# Designing a minibinder for an ATP-cone domain

The target is an ATP-cone domain-containing protein from the Microgenomates group.

Target sequence: MEIQVRKRDGNLEPWSYDKLVAAIGKAGIPVQEAEEIASSVQSWAQQSAVDGNIDSTQIRDKVIEALKSQFPSESRNFETYKKE

Starting binder sequence: SIVEAVRRILERMPGEAEGKSEAYEEARAELGELVKKLVKANDLEALLAIVRQISKNAVAVRIFLKFFNENVGDNKELYKRVIKEFLKSDNLYD

In silico complex, binder last:
Amino acid sequence: MEIQVRKRDGNLEPWSYDKLVAAIGKAGIPVQEAEEIASSVQSWAQQSAVDGNIDSTQIRDKVIEALKSQFPSESRNFETYKKE
Amino acid sequence: SIVEAVRRILERMPGEAEGKSEAYEEARAELGELVKKLVKANDLEALLAIVRQISKNAVAVRIFLKFFNENVGDNKELYKRVIKEFLKSDNLYD
């Protein structure tokens, strides 16, 4: 199933596994773990999407939740991603 | 130069739905070897230049991170500085 990500500005963007893996990896997560987390978040997003849409903030929160136990410092990095 | 090498690499990265090609595999290997060499040389400024240049290309970022993580070892300073530079880039879902 194809899903869309509703960004904070209201624009829709197609779901991209590659973008999700890259975003997680940029926070300092090893690539294999980032791939596993992204796959889990993708499965969750497919089940949680409403009319094929999911909010980017829901994706962000789900990633943070997945990181808390094993990667607590990196979950904080992900929360502050793009902060100056 | 590193900028020119990375530009040529990025030209061969696939789009989101594209399959792997021989050109992609060559570019992937070139990027991997470049990252490995620079990490071993502890060349922070060159690595940061690459990070800035690739930051919006998800495929290239994944490749960079794979080889970087495999080669950085316990060099915590290099790791932290490279991650800090990635964190300056636009979030792909913001």
């Amino acid at each position: 199933m194809e899903i869309q990500v509703r960004k904070r500005d209201g624009n829709l963007e197609p779901w991209s596994y590659d973008k999700l893996v890259a975003a997680i990896g940029k926070a300092g997560i090893p690539v294999q773990e980032a791939e596993e987390i992204a796959s889990s978040v993708q499965s969750w997003a497919q089940q949680s999407a409403v009319d094929g849409n999911i909010d980017s903030t829901q994706i962000r929160d789900k990633v943070i939740e997945a990181l808390k136990s094993q990667f607590p410092s990196e979950s904080r990095n992900f929360e502050t991603y793009k902060k100056e | 130069s590193i900028v020119e090498a990375v530009r040529r690499i990025l030209e061969r990265m696939p789009g989101e739905a594209e399959g792997k090609s021989e050109a992609y595999e060559e570019a992937r290997a070139e990027l991997g070897e470049l990252v490995k060499k620079l990490v071993k040389a502890n060349d922070l400024e060159a690595l940061l230049a690459i990070v800035r240049q690739i930051s919006k290309n998800a495929v290239a970022v994944r490749i960079f991170l794979k080889f970087f993580n495999e080669n950085v070892g316990d060099n915590k300073e290099l790791y932290k500085r490279v991650i800090k530079e990635f964190l300056k880039s636009d979030n792909l879902y913001d």

All structures and binding effects described here are computed predictions, not experimental measurements.

## The C-terminal tail and helix 4

Problem: What happens when L92Y and Y93W enlarge two neighboring side chains in the binder's tail?

Solution: The pair is predicted to be neutral, so the starting sequence remains the working design. Tyr92 keeps the leucine's contact with target Lys19 and adds hydrogen bonds to Lys7 and Ser16. Position 93 leaves target Val5, Glu13 and Ser16 for a largely nonpolar patch including Leu20, Ala23, Val63 and Phe78, while binder Asn91 loses target Tyr81. The gains and losses may cancel.

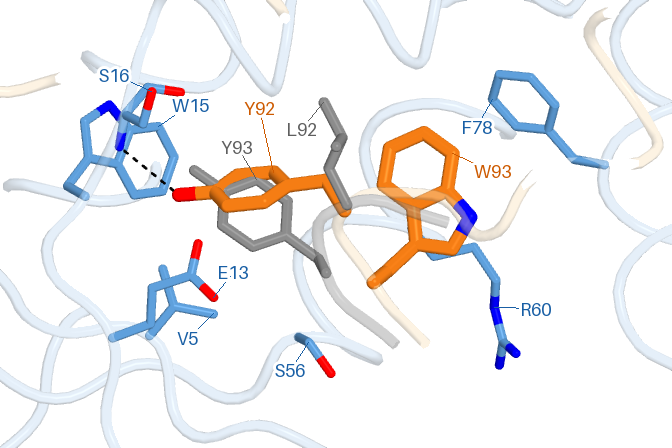
L92Y and Y93W, with old side chains gray, new ones orange, and target residues including Val5, Ser16 and Phe78 blue. The close-ups each come from a single predicted structure, whose polar contacts are dashed; only those that persist from model to model count as bonds in the text.

Problem: How does the tail respond to Y93I alone?

Solution: This mutation is predicted to boost binding greatly and enters the working design. Where tyrosine lies against target Val5, Glu13 and Leu20, isoleucine nestles among Leu20, Ala23, Ser56, Ile59 and Phe78, and its backbone hydrogen-bonds to Lys7. Binder Asn69 also gains a hydrogen bond to the backbone of target Val31. A compact, branched hydrocarbon probably fits the nonpolar patch better than an aromatic ring.

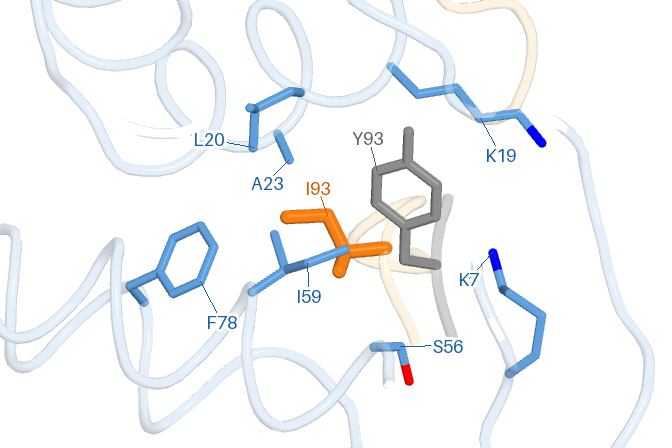
Y93I with target Lys7, Leu20, Ala23, Ser56, Ile59 and Phe78.

Problem: In helix 4, A58F adds bulk and R62A removes it. What is the net effect?

Solution: The candidate is computed to be strongly unfavorable and is dropped. Binder Arg62 forms salt bridges with target Asp18 and Glu35 and rests on Val21 and Ala22; alanine only grazes Ala22. Phe58 retains target Asp18 and Lys19 and adds Ser16. Lost charge pairing is a plausible cause, although the new ring may share the blame.

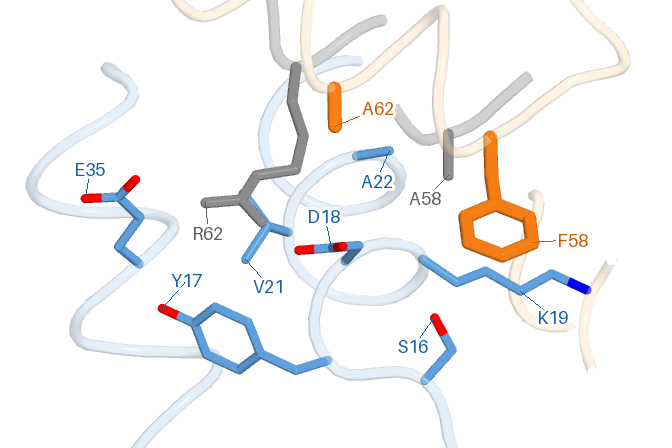
A58F and R62A with target Asp18, Lys19, Ala22 and Glu35.

Problem: What follows from A23E in helix 2 together with D94N at the binder's C-terminus?

Solution: The predicted effect is neutral, and neither is kept. Binder position 23 has no lasting target contact in either form. Asn94 gives up the aspartate's salt bridge to target Arg8 but stays against that residue and gains a hydrogen bond from its backbone to Lys7, which may compensate.

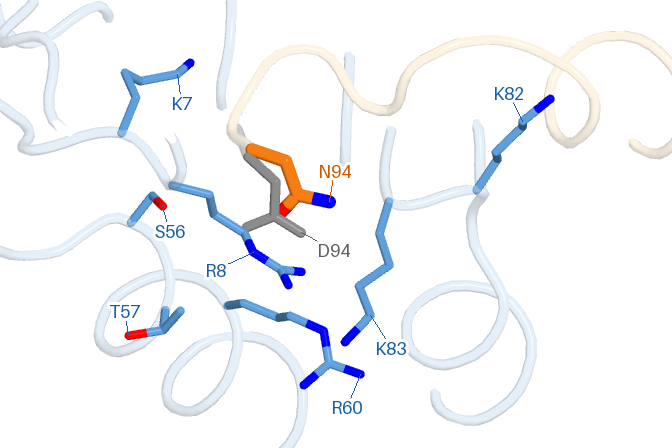
D94N with target Lys7, Arg8 and Arg60.

## Loop position 16 and helices 3 and 5

Problem: Does shortening an acidic loop residue through E16D matter?

Solution: It is computed to make little difference, so Glu16 stays. Glutamate skims target Pro14, whereas aspartate skims Ser16 and Asp18. The backbone of binder Ala17 gains a hydrogen bond to target Asp18, but neither acid appears to contribute much.

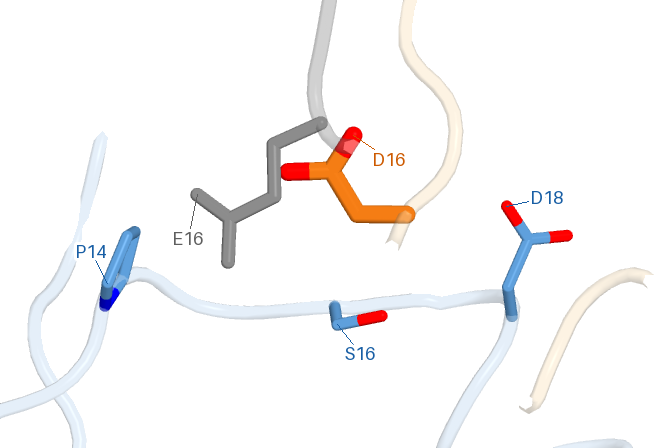
E16D with target Pro14, Ser16 and Asp18.

Problem: How does helix 5 fare with Y79L and L87Q?

Solution: Together they are predicted to diminish binding and are set aside. Binder Tyr79 touches target Gly28 and hydrogen-bonds to its backbone; leucine, shorter and lacking a hydroxyl, does neither. Binder Leu87 meets target Ala27, Asn77, Tyr81 and Lys82, of which glutamine keeps only Asn77. Either loss could loosen this helix's hold.

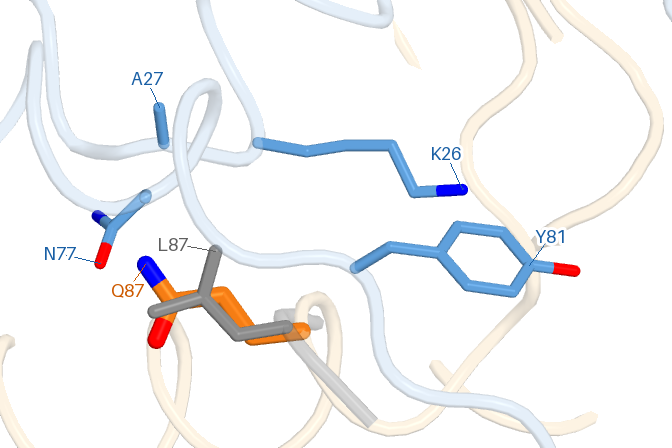
L87Q with target Lys26, Ala27, Asn77 and Tyr81.

Problem: What do S55H in helix 3 and F86D in helix 5 do together?

Solution: They are predicted to be severely deleterious and are rejected. In the working design, the Ser55 backbone hydrogen-bonds to target Lys26 and the Phe86 ring lies against the same lysine. An aspartate might seem a natural partner, but much of a lysine is hydrocarbon, which a ring can cover. The candidate cannot be placed reliably on the target, so no new contacts test that explanation.

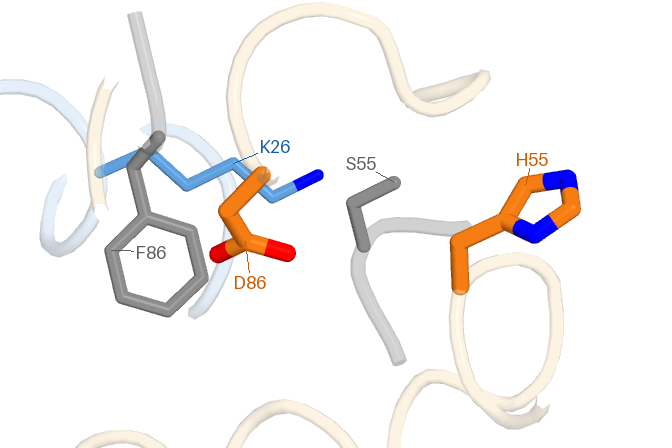
S55H and F86D with target Lys26.

## Helix 4 and loop positions 16 and 17

Problem: Suppose the loop mutation A17H accompanies N69Q in helix 4. What changes?

Solution: The combination is computed to be favorable, and both join the working design. Asn69 hydrogen-bonds only to the backbone of target Val31. Glutamine, one methylene longer, reaches the backbones of Ile29 and Val31 and rests against Pro30 and Val31. That reach is the likelier explanation, since binder position 17 remains without stable contact. Still, neighboring Glu16 gains a hydrogen bond to target Ser16, so the loop may contribute.

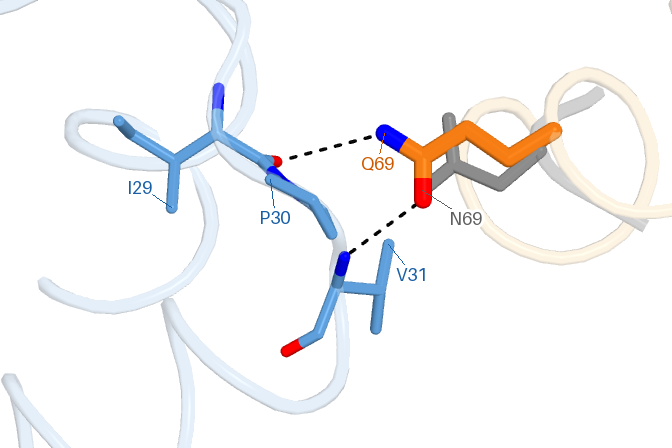
N69Q with target Ile29, Pro30 and Val31.

Problem: With histidine now next door, what does E16D do?

Solution: Once more it is predicted to be neutral and is not adopted. Glu16 now hydrogen-bonds to target Ser16 but sits near the like-charged Asp18. Aspartate only brushes Ser16, so reduced repulsion may offset the lost bond.

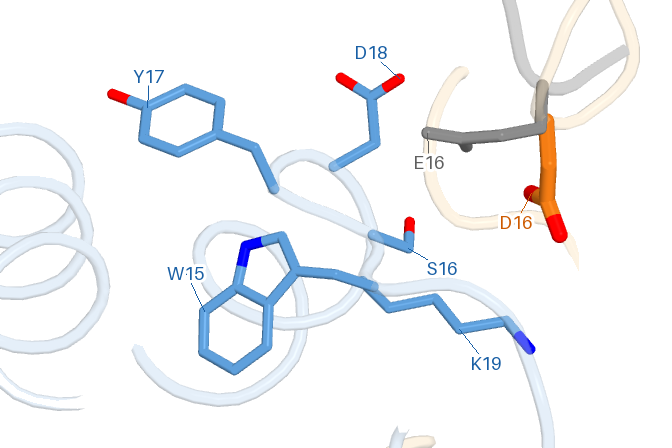
E16D with target Ser16, Asp18 and Lys19.

Problem: R62K exchanges one positive residue for another in helix 4. Does the target distinguish them?

Solution: Computed binding is essentially unchanged, and Arg62 is retained. Lysine preserves the contacts with target Asp18, Val21 and Ala22, including the Asp18 salt bridge, but misses Glu35. The second salt bridge therefore seems dispensable.

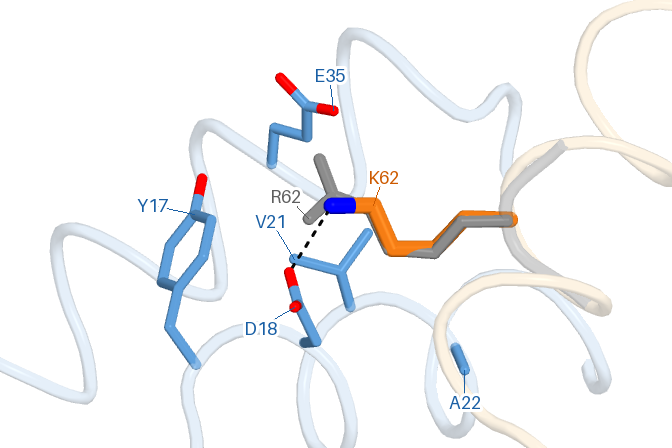
R62K with target Asp18, Val21, Ala22 and Glu35.

Problem: What comes of two large aromatics, H17W in the loop and V61Y in helix 4?

Solution: This candidate is predicted to diminish binding sharply and is discarded. Binder His17 has no persistent contact, whereas Val61 sits directly against target Ala22 and Lys26. Tyrosine may be too large for that space, but no dependable bound arrangement emerges, and the two mutations cannot be separated.

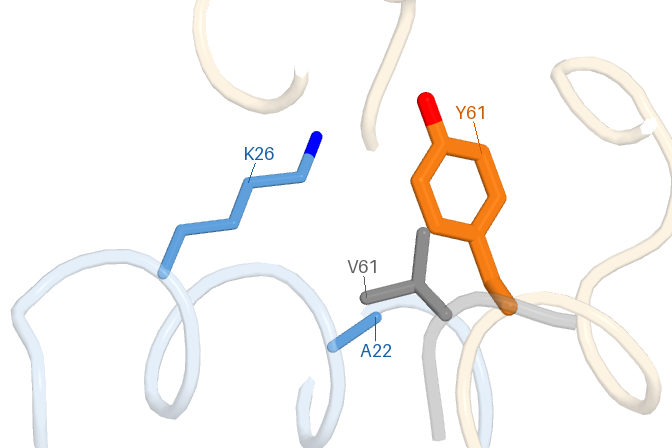
V61Y with target Ala22 and Lys26.

## The tail and helical positions 58 and 86

Problem: What if N91I makes the tail more hydrophobic?

Solution: The mutation is computed to be highly unfavorable, so Asn91 stays. Asparagine leans on target Tyr81, while isoleucine moves to Lys19 and Ala23. Binder Ile93 gains target Arg60 but loses Ile59 and the Lys7 hydrogen bond, and binder Asp94 loses its packing against target Arg8. The new nonpolar residue appears to pull the tail out of position.

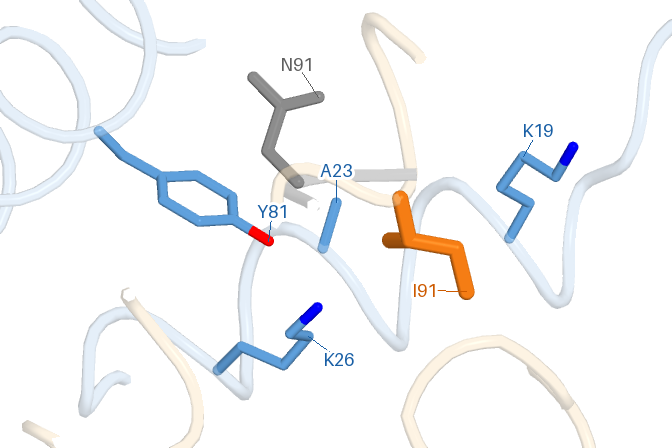
N91I with target Lys19, Ala23 and Tyr81.

Problem: How do N91W and I93E, a ring and a charge, affect the same tail?

Solution: A strongly deleterious effect is predicted, and both are dropped. Trp91 extends from target Tyr81 to Ala23 and Phe78. Glu93 forms a salt bridge with target Arg8 but abandons the patch around Leu20, Ile59 and Phe78. An ion pair probably cannot replace that hydrophobic packing, though losing Asn91 may also matter.

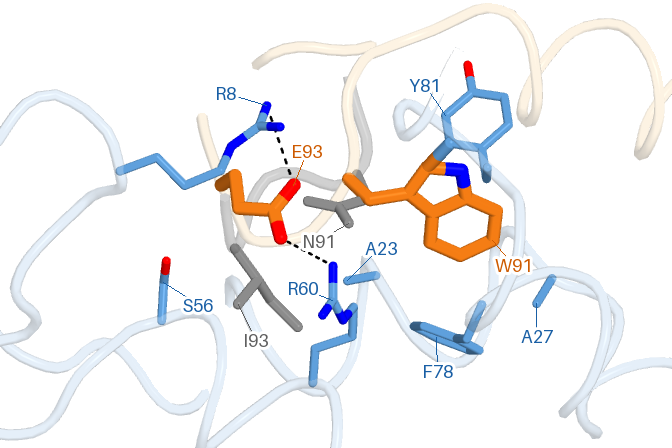
N91W and I93E with target Arg8, Ala23, Phe78 and Tyr81.

Problem: What results from pairing A58Y in helix 4 with D94E in the tail?

Solution: The pair is predicted to diminish binding greatly and is not kept. Glu94 bridges to target Arg60 as well as Arg8, and Tyr58 meets target Asp18 and Lys19 just as alanine does. Elsewhere, binder Glu16 loses its hydrogen bond to target Ser16, and binder Val59 loses target Asp18. The contacts do not clearly explain so large a decline, but both candidates with a ring at position 58 fare badly, suggesting limited room.

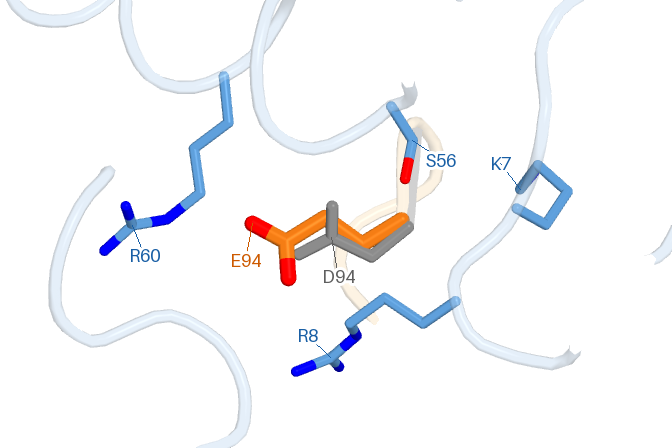
D94E with target Lys7, Arg8, Ser56 and Arg60.

Problem: F86R adds a charge to helix 5, and D90L removes one from the tail. How does this play out?

Solution: It is computed to be very unfavorable, and the working design stands. The binder's Phe86 ring and Asp90 backbone both engage target Lys26, and the mutated binder has no trustworthy placement. Arginine might repel that lysine. Both candidates that put a charge at position 86 lose a defined fit, though each carries a second mutation.

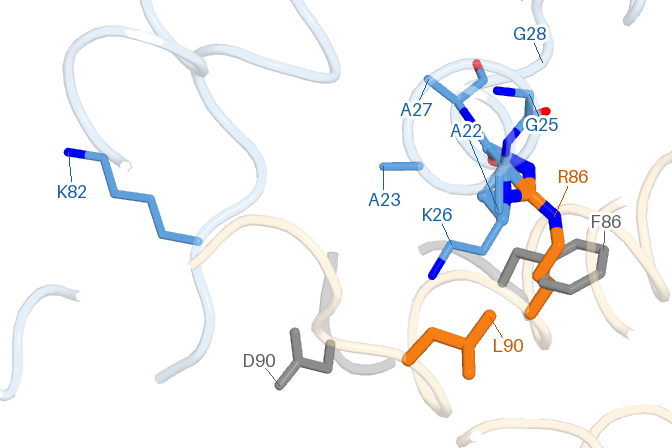
F86R and D90L with target Gly25, Lys26, Ala27 and Lys82.

## The surface around target Lys26 to Val31

Problem: What happens when Q69M replaces an amide in helix 4 with a thioether?

Solution: The mutation is predicted to be deleterious, so Gln69 remains. Methionine touches target Gly28 but forfeits the hydrogen bonds to the Ile29 and Val31 backbones, along with the Pro30 contact. As the two side chains are similar in length, this stretch of backbone seems to need a polar partner as well as reach.

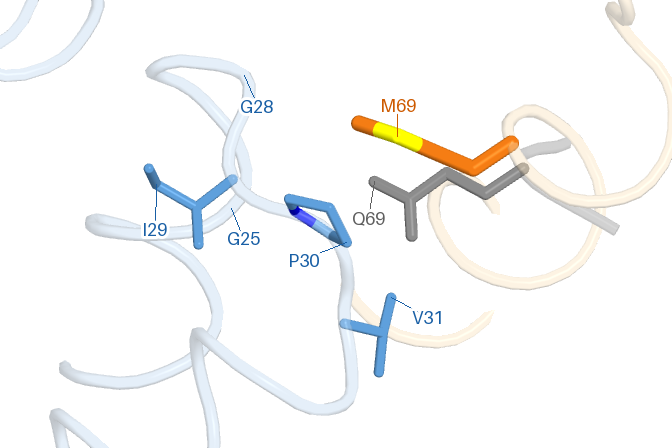
Q69M with target Gly28, Ile29, Pro30 and Val31.

Problem: Where do I83T in helix 5 and D90P in the tail take the design?

Solution: They are predicted to be beneficial, and both are carried forward. Ile83 rests on target Gly28, whereas threonine lightly touches Lys26 through Gly28 and Asn77. Pro90 trades a backbone hydrogen bond to target Lys26 for glancing contacts with Lys26, Tyr81 and Lys82. Farther away, binder His17 now meets target Pro14 and Ser16. The local contacts do not explain the gain; proline may stiffen the tail in a useful shape, but neither mutation is tested alone.

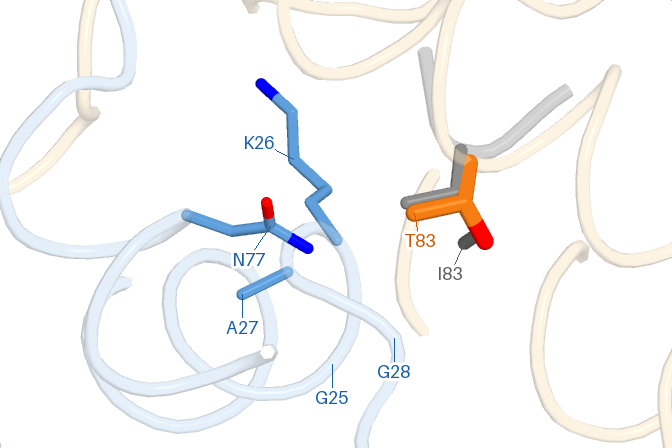
I83T with target Lys26, Ala27, Gly28 and Asn77.

Problem: What if helix 5 takes the reversion T83I along with L87Q?

Solution: This candidate is computed to be unfavorable and is left behind. Ile83 regains target Gly28. Gln87 keeps the leucine's contacts with target Asn77 and Tyr81 and adds hydrogen bonds to the Lys26, Ala27 and Lys82 backbones. However, binder Ser55 loses a hydrogen bond to target Lys26, and binder Tyr79 loses packing against target Gly28. Both candidates containing L87Q decline, perhaps because burying an amide is costly, but the reversion could also be responsible here.

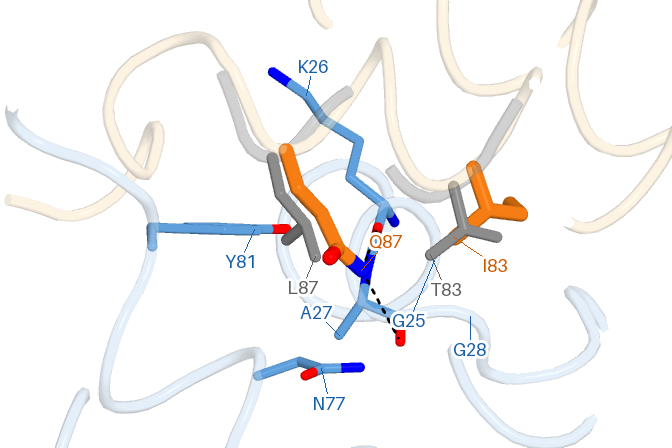
T83I and L87Q with target Lys26, Gly28, Asn77 and Tyr81.

Problem: How do the binder loop mutations K20H and S89W compare with the working design?

Solution: They are predicted to be neutral and are not taken up. Binder position 20 makes no sustained contact either way. Trp89 exchanges the serine's hydrogen bond to target Lys26 for faint contacts with Lys26, Tyr81 and Lys82, and binder Ser55 also loses a bond to that lysine. Those two side-chain bonds appear expendable in this setting.

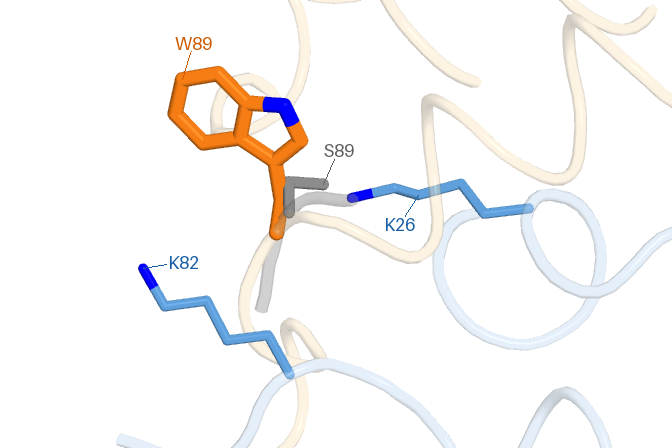
S89W with target Lys26 and Lys82.

## The interface as a whole

The best design overall carries A17H, N69Q, I83T, D90P and Y93I, which together are predicted to boost binding greatly over the start.

Final binder sequence: SIVEAVRRILERMPGEHEGKSEAYEEARAELGELVKKLVKANDLEALLAIVRQISKNAVAVRIFLKFFQENVGDNKELYKRVTKEFLKSPNLID

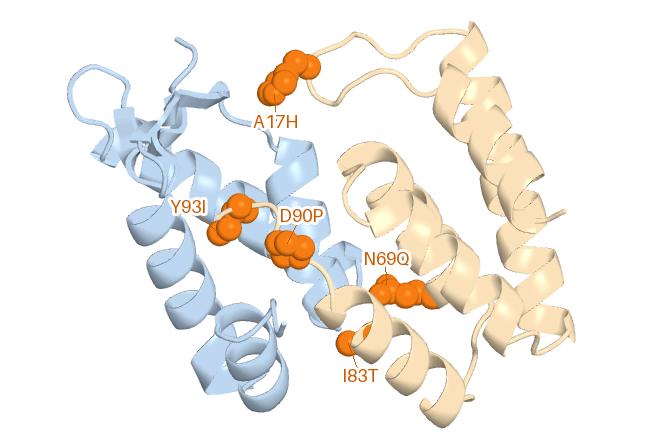
The final complex, with the target pale blue, the binder pale orange, and side chains that differ from the start as orange spheres.

What does this target want from a binder? Single mutations give the clearest answers. The predictions favor a branched hydrophobic residue, Ile93, against target Leu20, Ile59 and Phe78. They prefer polar Asn91 to isoleucine beside target Tyr81, and hydrogen-bonding Gln69 to methionine along the backbone of target Ile29 and Val31. At binder position 62, either arginine or lysine serves to pair with target Asp18.

With less certainty, because the mutations come in pairs, the predictions favor keeping the binder's Ala58 and Val61 small, Tyr79 bonded to target Gly28, Phe86 against target Lys26, and Leu87 against target Asn77 and Tyr81. They also favor Thr83 together with Pro90 in the binder, while its positions 16, 20, 23 and 89 tolerate the substitutions tried.

The modelled results argue against aromatic bulk at binder positions 58 and 61, charges at 86 and 93, removal of the positive side chain at 62, and new tail contacts that come at the expense of Ile93's fit.